Client: The target is the Endospore appendages core domain-containing protein from Bacillus: MTISNLTCCSYKKIVQDRICTAWSITGGEIGVQTIYSNNFSKNITASGFIKYQIGTNEITVDFFQGTTVIDSITLQPQSSGTFTVKGFTHIQIVTATGLHQGEFCMTLSYPLQ

The starting design is an 89-residue minibinder: DALRREVRELVRFLRRLGARDVRVRERRDDGRRLVRISFRARAPGPNGPLEYRHSYLLIVPDDDDDDDDPPFPLEQIMNNFRLLLFNLQ

Structure prediction before any mutation:
Amino acid sequence: MTISNLTCCSYKKIVQDRICTAWSITGGEIGVQTIYSNNFSKNITASGFIKYQIGTNEITVDFFQGTTVIDSITLQPQSSGTFTVKGFTHIQIVTATGLHQGEFCMTLSYPLQ
Amino acid sequence: DALRREVRELVRFLRRLGARDVRVRERRDDGRRLVRISFRARAPGPNGPLEYRHSYLLIVPDDDDDDDDPPFPLEQIMNNFRLLLFNLQ
């Protein structure tokens, strides 16, 4: 076995973020909250979960690359979902009217070069 | 060491914004330098305090030349911390 391809993929620094936070949105007609944004890196890889704990209506979690939704999760009250997504720049939760709450945890990585 | 200077500046910033239990650990593993920064924060919320926890892990090859390295993404990390604190209020 020969390992010989170091010149094409020689990156030096990697950032690995681990984020856990509560989220809380009170919507008028709808609620929208950006829970993560990164305009620095183009090559994010992320895995995590979102829990929807308080609320009465379905919510949507959108993963954006710029202005384009590249992945989406819908959750009913009292449920949770896991995700593995690449290449997004920000994450938004969209709700109906009223109070919606839960938890969000994510591990993500990206190179600095 | 430019990386250690940048990490110290990040720690000062985090503490100024109210982060608690700010910890920095540095290890070397398999020819790599690992620097972990972690902290906690709390913000008031409609149903009691809301918690925020964050851990950054920077992985750098041990033999890297620091003179030409791009800067640590301090401002991006700080902006996300501000965003989360703002959104929890």
């Amino acid at each position: 076995m020969t390992i010989s391809n170091l010149t094409c993929c020689s990156y030096k620094k990697i950032v690995q973020d681990r984020i856990c936070t509560a989220w809380s949105i009170t919507g008028g007609e709808i609620g929208v909250q950006t829970i993560y944004s990164n305009n620095f890196s183009k090559n994010i890889t992320a895995s995590g979960f979102i829990k929807y704990q308080i609320g009465t209506n379905e919510i949507t979690v959108d993963f954006f690359q710029g202005t384009t939704v590249i992945d989406s999760i819908t959750l009913q009250p009292q449920s949770s979902g896991t995700f593995t997504v690449k290449g997004f720049t920000h994450i938004q939760i969209v709700t109906a009217t009223g109070l919606h709450q839960g938890e969000f945890c994510m591990t993500l990585s990206y190179p600095l070069q | 060491d430019a990386l250690r200077r940048e990490v110290r500046e990040l720690v000062r910033f985090l503490r100024r914004l109210g982060a608690r239990d700010v910890r920095v650990r540095e290890r070397r593993d398999d020819g790599r330098r690992l620097v972990r920064i972690s902290f906690r924060a709390r913000a008031p919320g409609p149903n009691g305090p809301l918690e925020y926890r964050h851990s950054y892990l920077l992985i750098v090859p041990d033999d890297d030349d620091d003179d030409d390295d791009p800067p640590f993404p301090l401002e991006q990390i700080m902006n996300n911390f501000r965003l989360l604190l703002f959104n929890l209020q």

How does it sit on the target?

Consultant: The prediction cannot place it reliably. All structures and binding effects here are a model's presumably reasonable guesses, not measurements.

Client: What does R36I do in the binder's second strand?

Consultant: It scores below the start and is dropped. A charged side chain becomes hydrophobic, but neither design docks convincingly, so contacts offer no explanation.

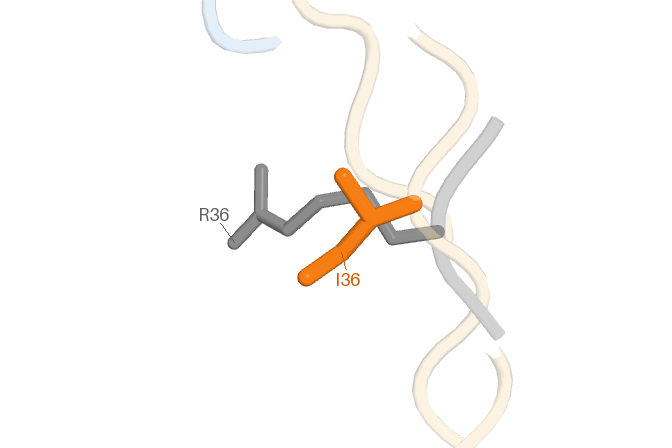
R36I, with no target residue near enough to draw; close-ups show old side chains in gray, new ones in orange and target residues in blue. In every panel, a dashed line is a polar contact in that particular model; some don't hold up in repeat predictions, and the text doesn't count them.

Client: And Y52V, in the third strand?

Consultant: It underperforms the start in silico. With a small branched side chain replacing the ring, the placement remains uncertain, as does the cause.

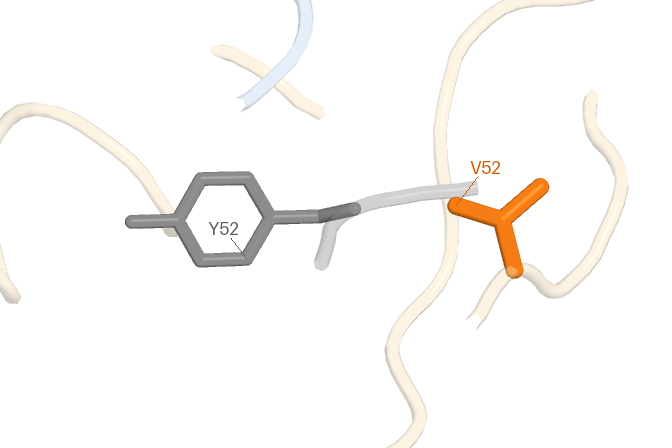
Y52V, with no target residue close enough to show.

Client: What about Q76E, in the second helix?

Consultant: It comes out far ahead in the prediction and becomes the current lead. The binder now has a defined position, with its Glu76 against target Phe40. The edit adds negative charge at nearly the same size, so charge may matter, though this contact alone doesn't explain the gain.

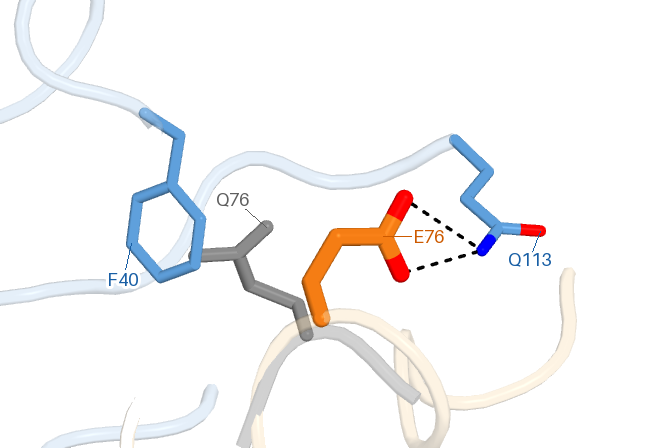
Q76E with target Phe40 and Gln113.

Client: How does I59Y fare in the third strand?

Consultant: It scores far below the current lead. Both residues lie against target Ile14 and hydrogen-bond with it, backbone to backbone, so the contacts leave the drop unexplained. Perhaps beta-branched isoleucine suits this strand pairing better than a bulky ring.

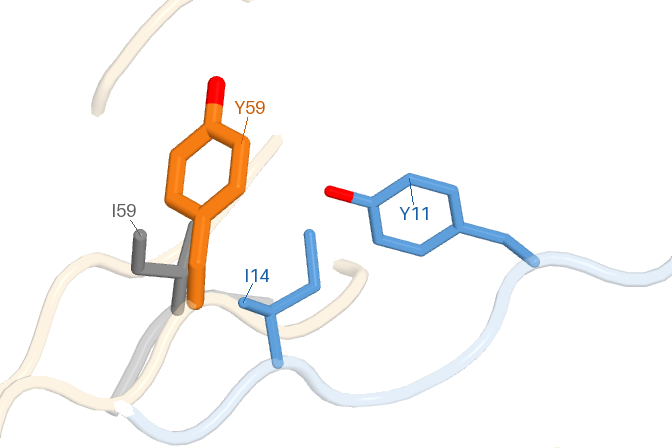
I59Y with target Tyr11 and Ile14.

Client: What does Y52V do with Glu76 in place?

Consultant: It is expected to hurt greatly. The binder's Tyr52 rests on target Ile19 and Thr21 and hydrogen-bonds to the backbone of Ile35. Valine, short and without a hydroxyl, keeps only Thr21. The binder gains loop contacts elsewhere, but its second helix loses contacts with target Tyr36 and Tyr110.

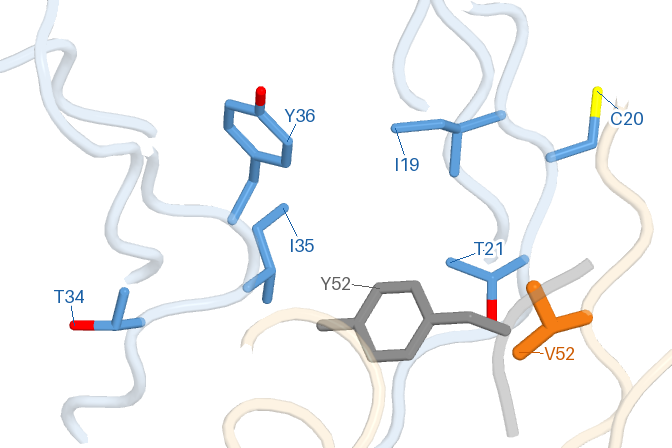
Y52V with target Ile19, Thr21, Ile35 and their neighbors.

Client: And Y52D?

Consultant: That variant falls far behind in the prediction. The binder adopts a different pose, where Asp52 only grazes the target's Gln76, Pro77 and Ser79. A short, charged side chain probably cannot replace a ring against target Ile19.

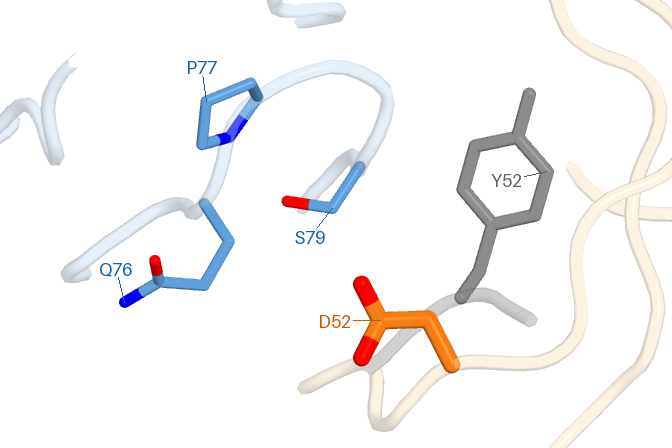
Y52D with target Gln76, Pro77 and Ser79.

Client: What happens with F72D, in a binder loop?

Consultant: It underperforms badly in silico. The binder's Phe72 lies against target Lys13 and Val15, while the aspartate variant has no dependable placement. The ring's nonpolar contact likely helps anchor the binder.

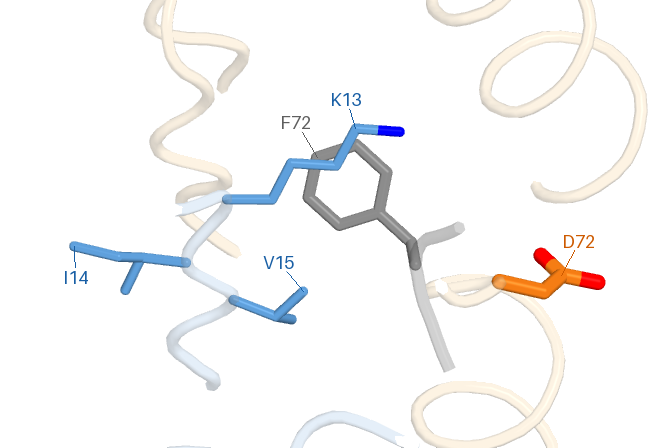
F72D with target Lys13, Ile14 and Val15.

Client: How about S55R, in the third strand?

Consultant: It scores below the current lead. Backbone pairing with target Arg18 survives, and the new side chain also touches that arginine, possibly bringing like charges too close. The binder's Leu83 also loses target Ser37.

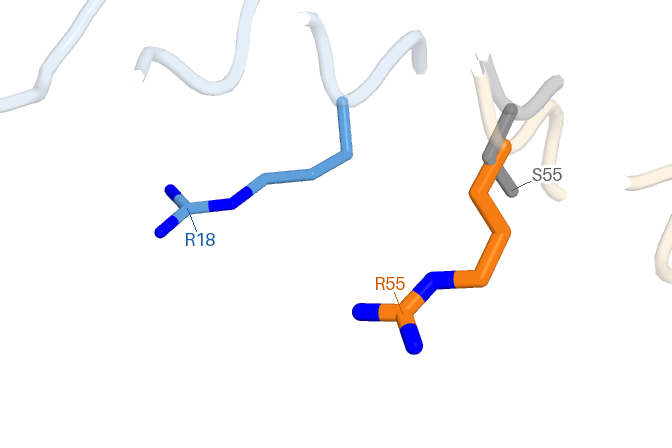
S55R with target Arg18.

Client: And next door, Y56L?

Consultant: It outperforms the current lead in silico and is kept alongside Q76E. Tyrosine touches target Asp17 and Tyr110, whereas leucine keeps only Asp17. The binder's His54 now reaches Asp17 too, although its Leu83 loses target Ser37. The smaller side chain may let the strand settle better.

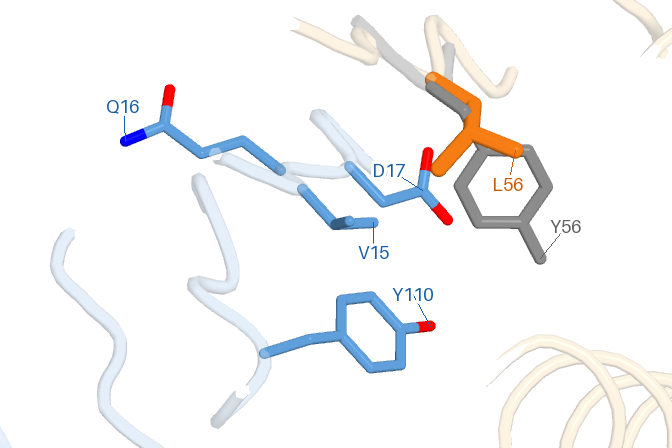
Y56L with target Val15, Gln16, Asp17 and Tyr110.

Client: What does F39G do in the second strand?

Consultant: It is expected to hurt a great deal. Neither residue has a consistent contact with the target, though contacts shift elsewhere and the binder's His54 loses target Asp17. Swapping a large hydrophobic residue for flexible glycine plausibly undermines the binder's own fold.

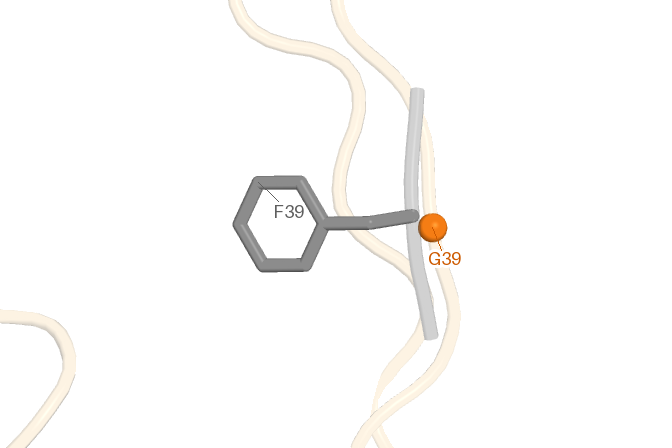
F39G, with no target residue within drawing range.

Client: And the loop edit N47D?

Consultant: It comes out ahead in the prediction and joins the current lead. Asparagine already hydrogen-bonds to target Thr26 and the backbone of Ser24. Aspartate bonds to both side chains and the Thr26 backbone, and also touches Ile25. A carboxylate seems well suited to these hydroxyl and amide donors. Elsewhere, the binder's Glu76 gains a hydrogen bond to the backbone of target Ser41.

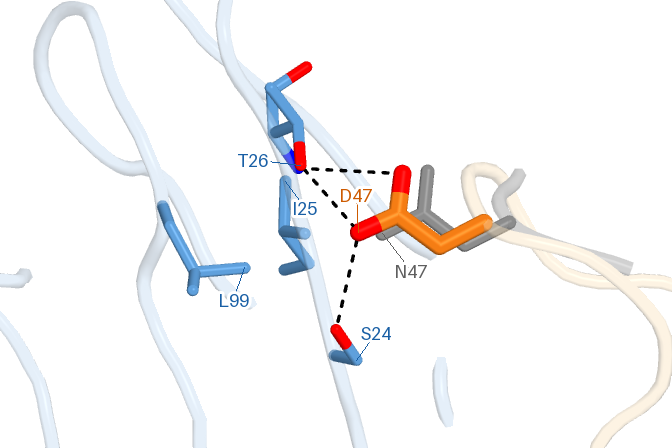
N47D with target Ser24, Ile25, Thr26 and Leu99.

Client: What about E76D, in the second helix?

Consultant: It underperforms in silico. Aspartate still touches target Phe40 and forms a salt bridge with Lys42, but gives up glutamate's hydrogen bonds to Ser41. The charge is unchanged, so reach appears to matter too.

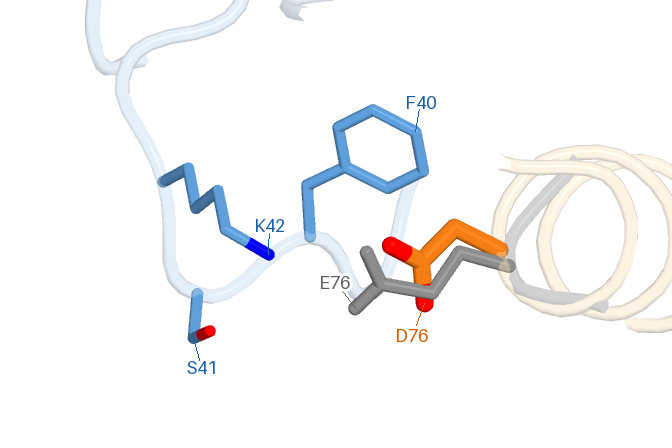
E76D with target Phe40, Ser41 and Lys42.

Client: How does Y52M do in the third strand?

Consultant: It scores far below the current lead. Methionine retains target Thr21 but loses Ile19 and the hydrogen bond to the Ile35 backbone. A long hydrophobic chain apparently cannot stand in for a rigid ring tipped with a hydroxyl.

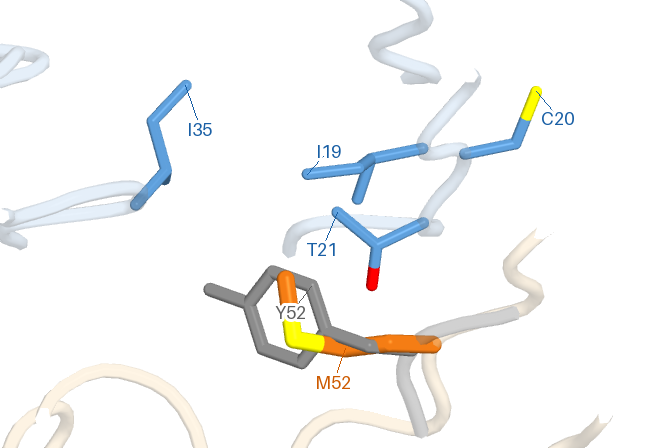
Y52M with target Ile19, Cys20, Thr21 and Ile35.

Client: And L83A, in the second helix?

Consultant: It comes out about level in the prediction, and leucine stays. Leucine touches target Asn38 and Asn39, alanine only Asn38, with mixed changes elsewhere. Bulk seems dispensable beside these polar residues.

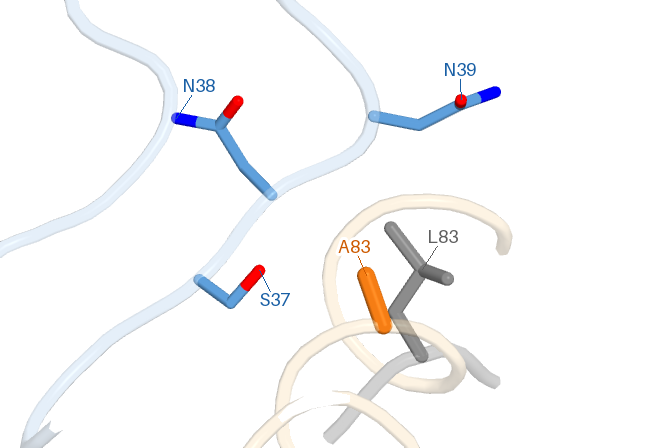
L83A with target Ser37, Asn38 and Asn39.

Client: What does Y52V do now that the binder carries Leu56 and Asp47?

Consultant: It underperforms heavily in silico. Valine again keeps target Thr21 without Ile19 or Ile35, and the binder's Asp47 loses a hydrogen bond to target Thr26. The retained edits don't appear to make up for the missing tyrosine.

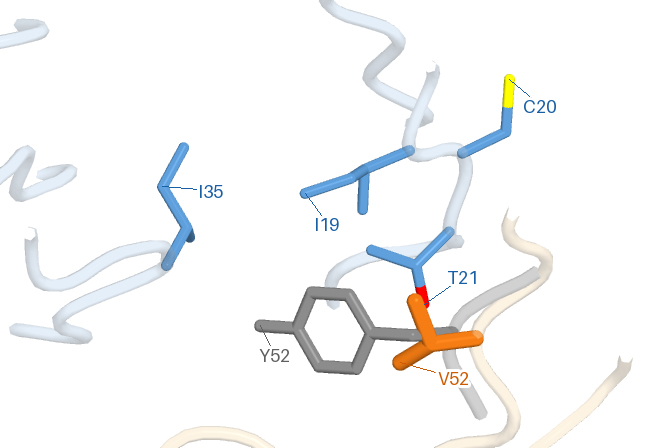
Y52V with target Ile19, Cys20, Thr21 and Ile35.

Client: How about P61W, in the third strand?

Consultant: It scores below the current lead. Proline touches target Lys12; tryptophan adds Tyr11, Ile14 and backbone pairing with Lys12. However, the binder loses hydrogen bonds from Ser55 to target Asp17 and from Glu76 to the backbone of target Ser41. The local gain may come at the expense of fit elsewhere.

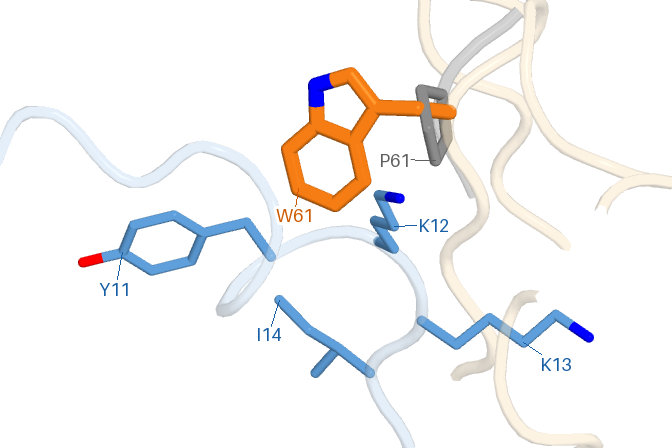
P61W with target Tyr11, Lys12, Lys13 and Ile14.

Client: And P70G, in the loop before the second helix?

Consultant: It is expected to hurt. Glycine preserves the backbone hydrogen bond to target Lys13 but loses proline's contacts with Tyr11, Leu112 and Gln113. It probably loosens the loop as well.

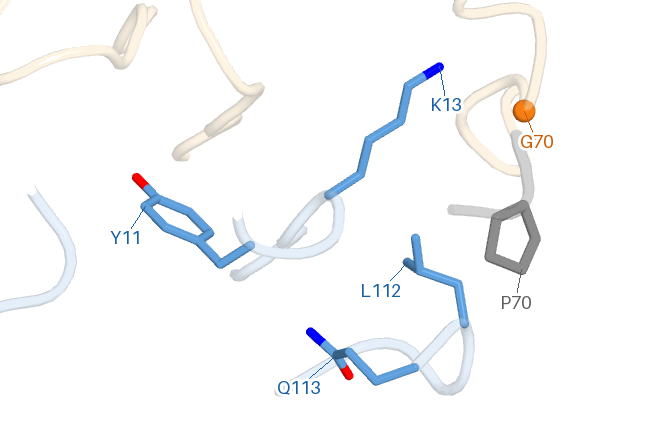
P70G with target Tyr11, Lys13, Leu112 and Gln113.

Client: Which design is best overall?

Consultant: The one carrying Q76E, Y56L and N47D, which scores far above the start and has a confidently predicted interface: DALRREVRELVRFLRRLGARDVRVRERRDDGRRLVRISFRARAPGPDGPLEYRHSLLLIVPDDDDDDDDPPFPLEEIMNNFRLLLFNLQ

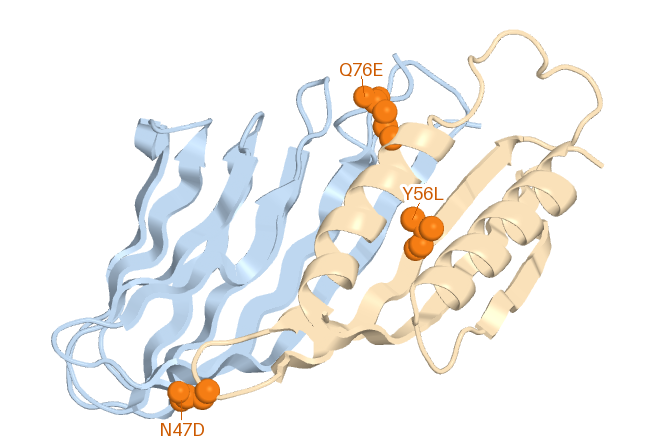
The final complex, with the target pale blue, the binder pale orange and side chains that differ from the start as orange spheres.

Client: So what does this target want from a binder?

Consultant: The predictions favor a strand that pairs with the target's own, here through the backbones of binder residues 53, 55, 57 and 59, facing target Cys20, Arg18, Gln16 and Ile14. On that binder strand they favor tyrosine at 52, reaching target Ile19 and the Ile35 backbone, along with serine over arginine at 55, leucine over tyrosine at 56 and isoleucine over tyrosine at 59.

Around the strand, they favor acidic residues that meet hydrogen-bond donors: Asp47 at target Ser24 and Thr26, and the longer Glu76 at target Ser41. The binder's Pro70 and Phe72 supply nonpolar rings against the target patch around Tyr11, Val15 and Leu112, while position 83 tolerates alanine.

They disfavor aspartate at 52 or 72, tryptophan at 61, and glycine at 70 or at 39, even though 39 makes no lasting contact with the target. Extra contacts at an edited residue do not by themselves mean better predicted binding.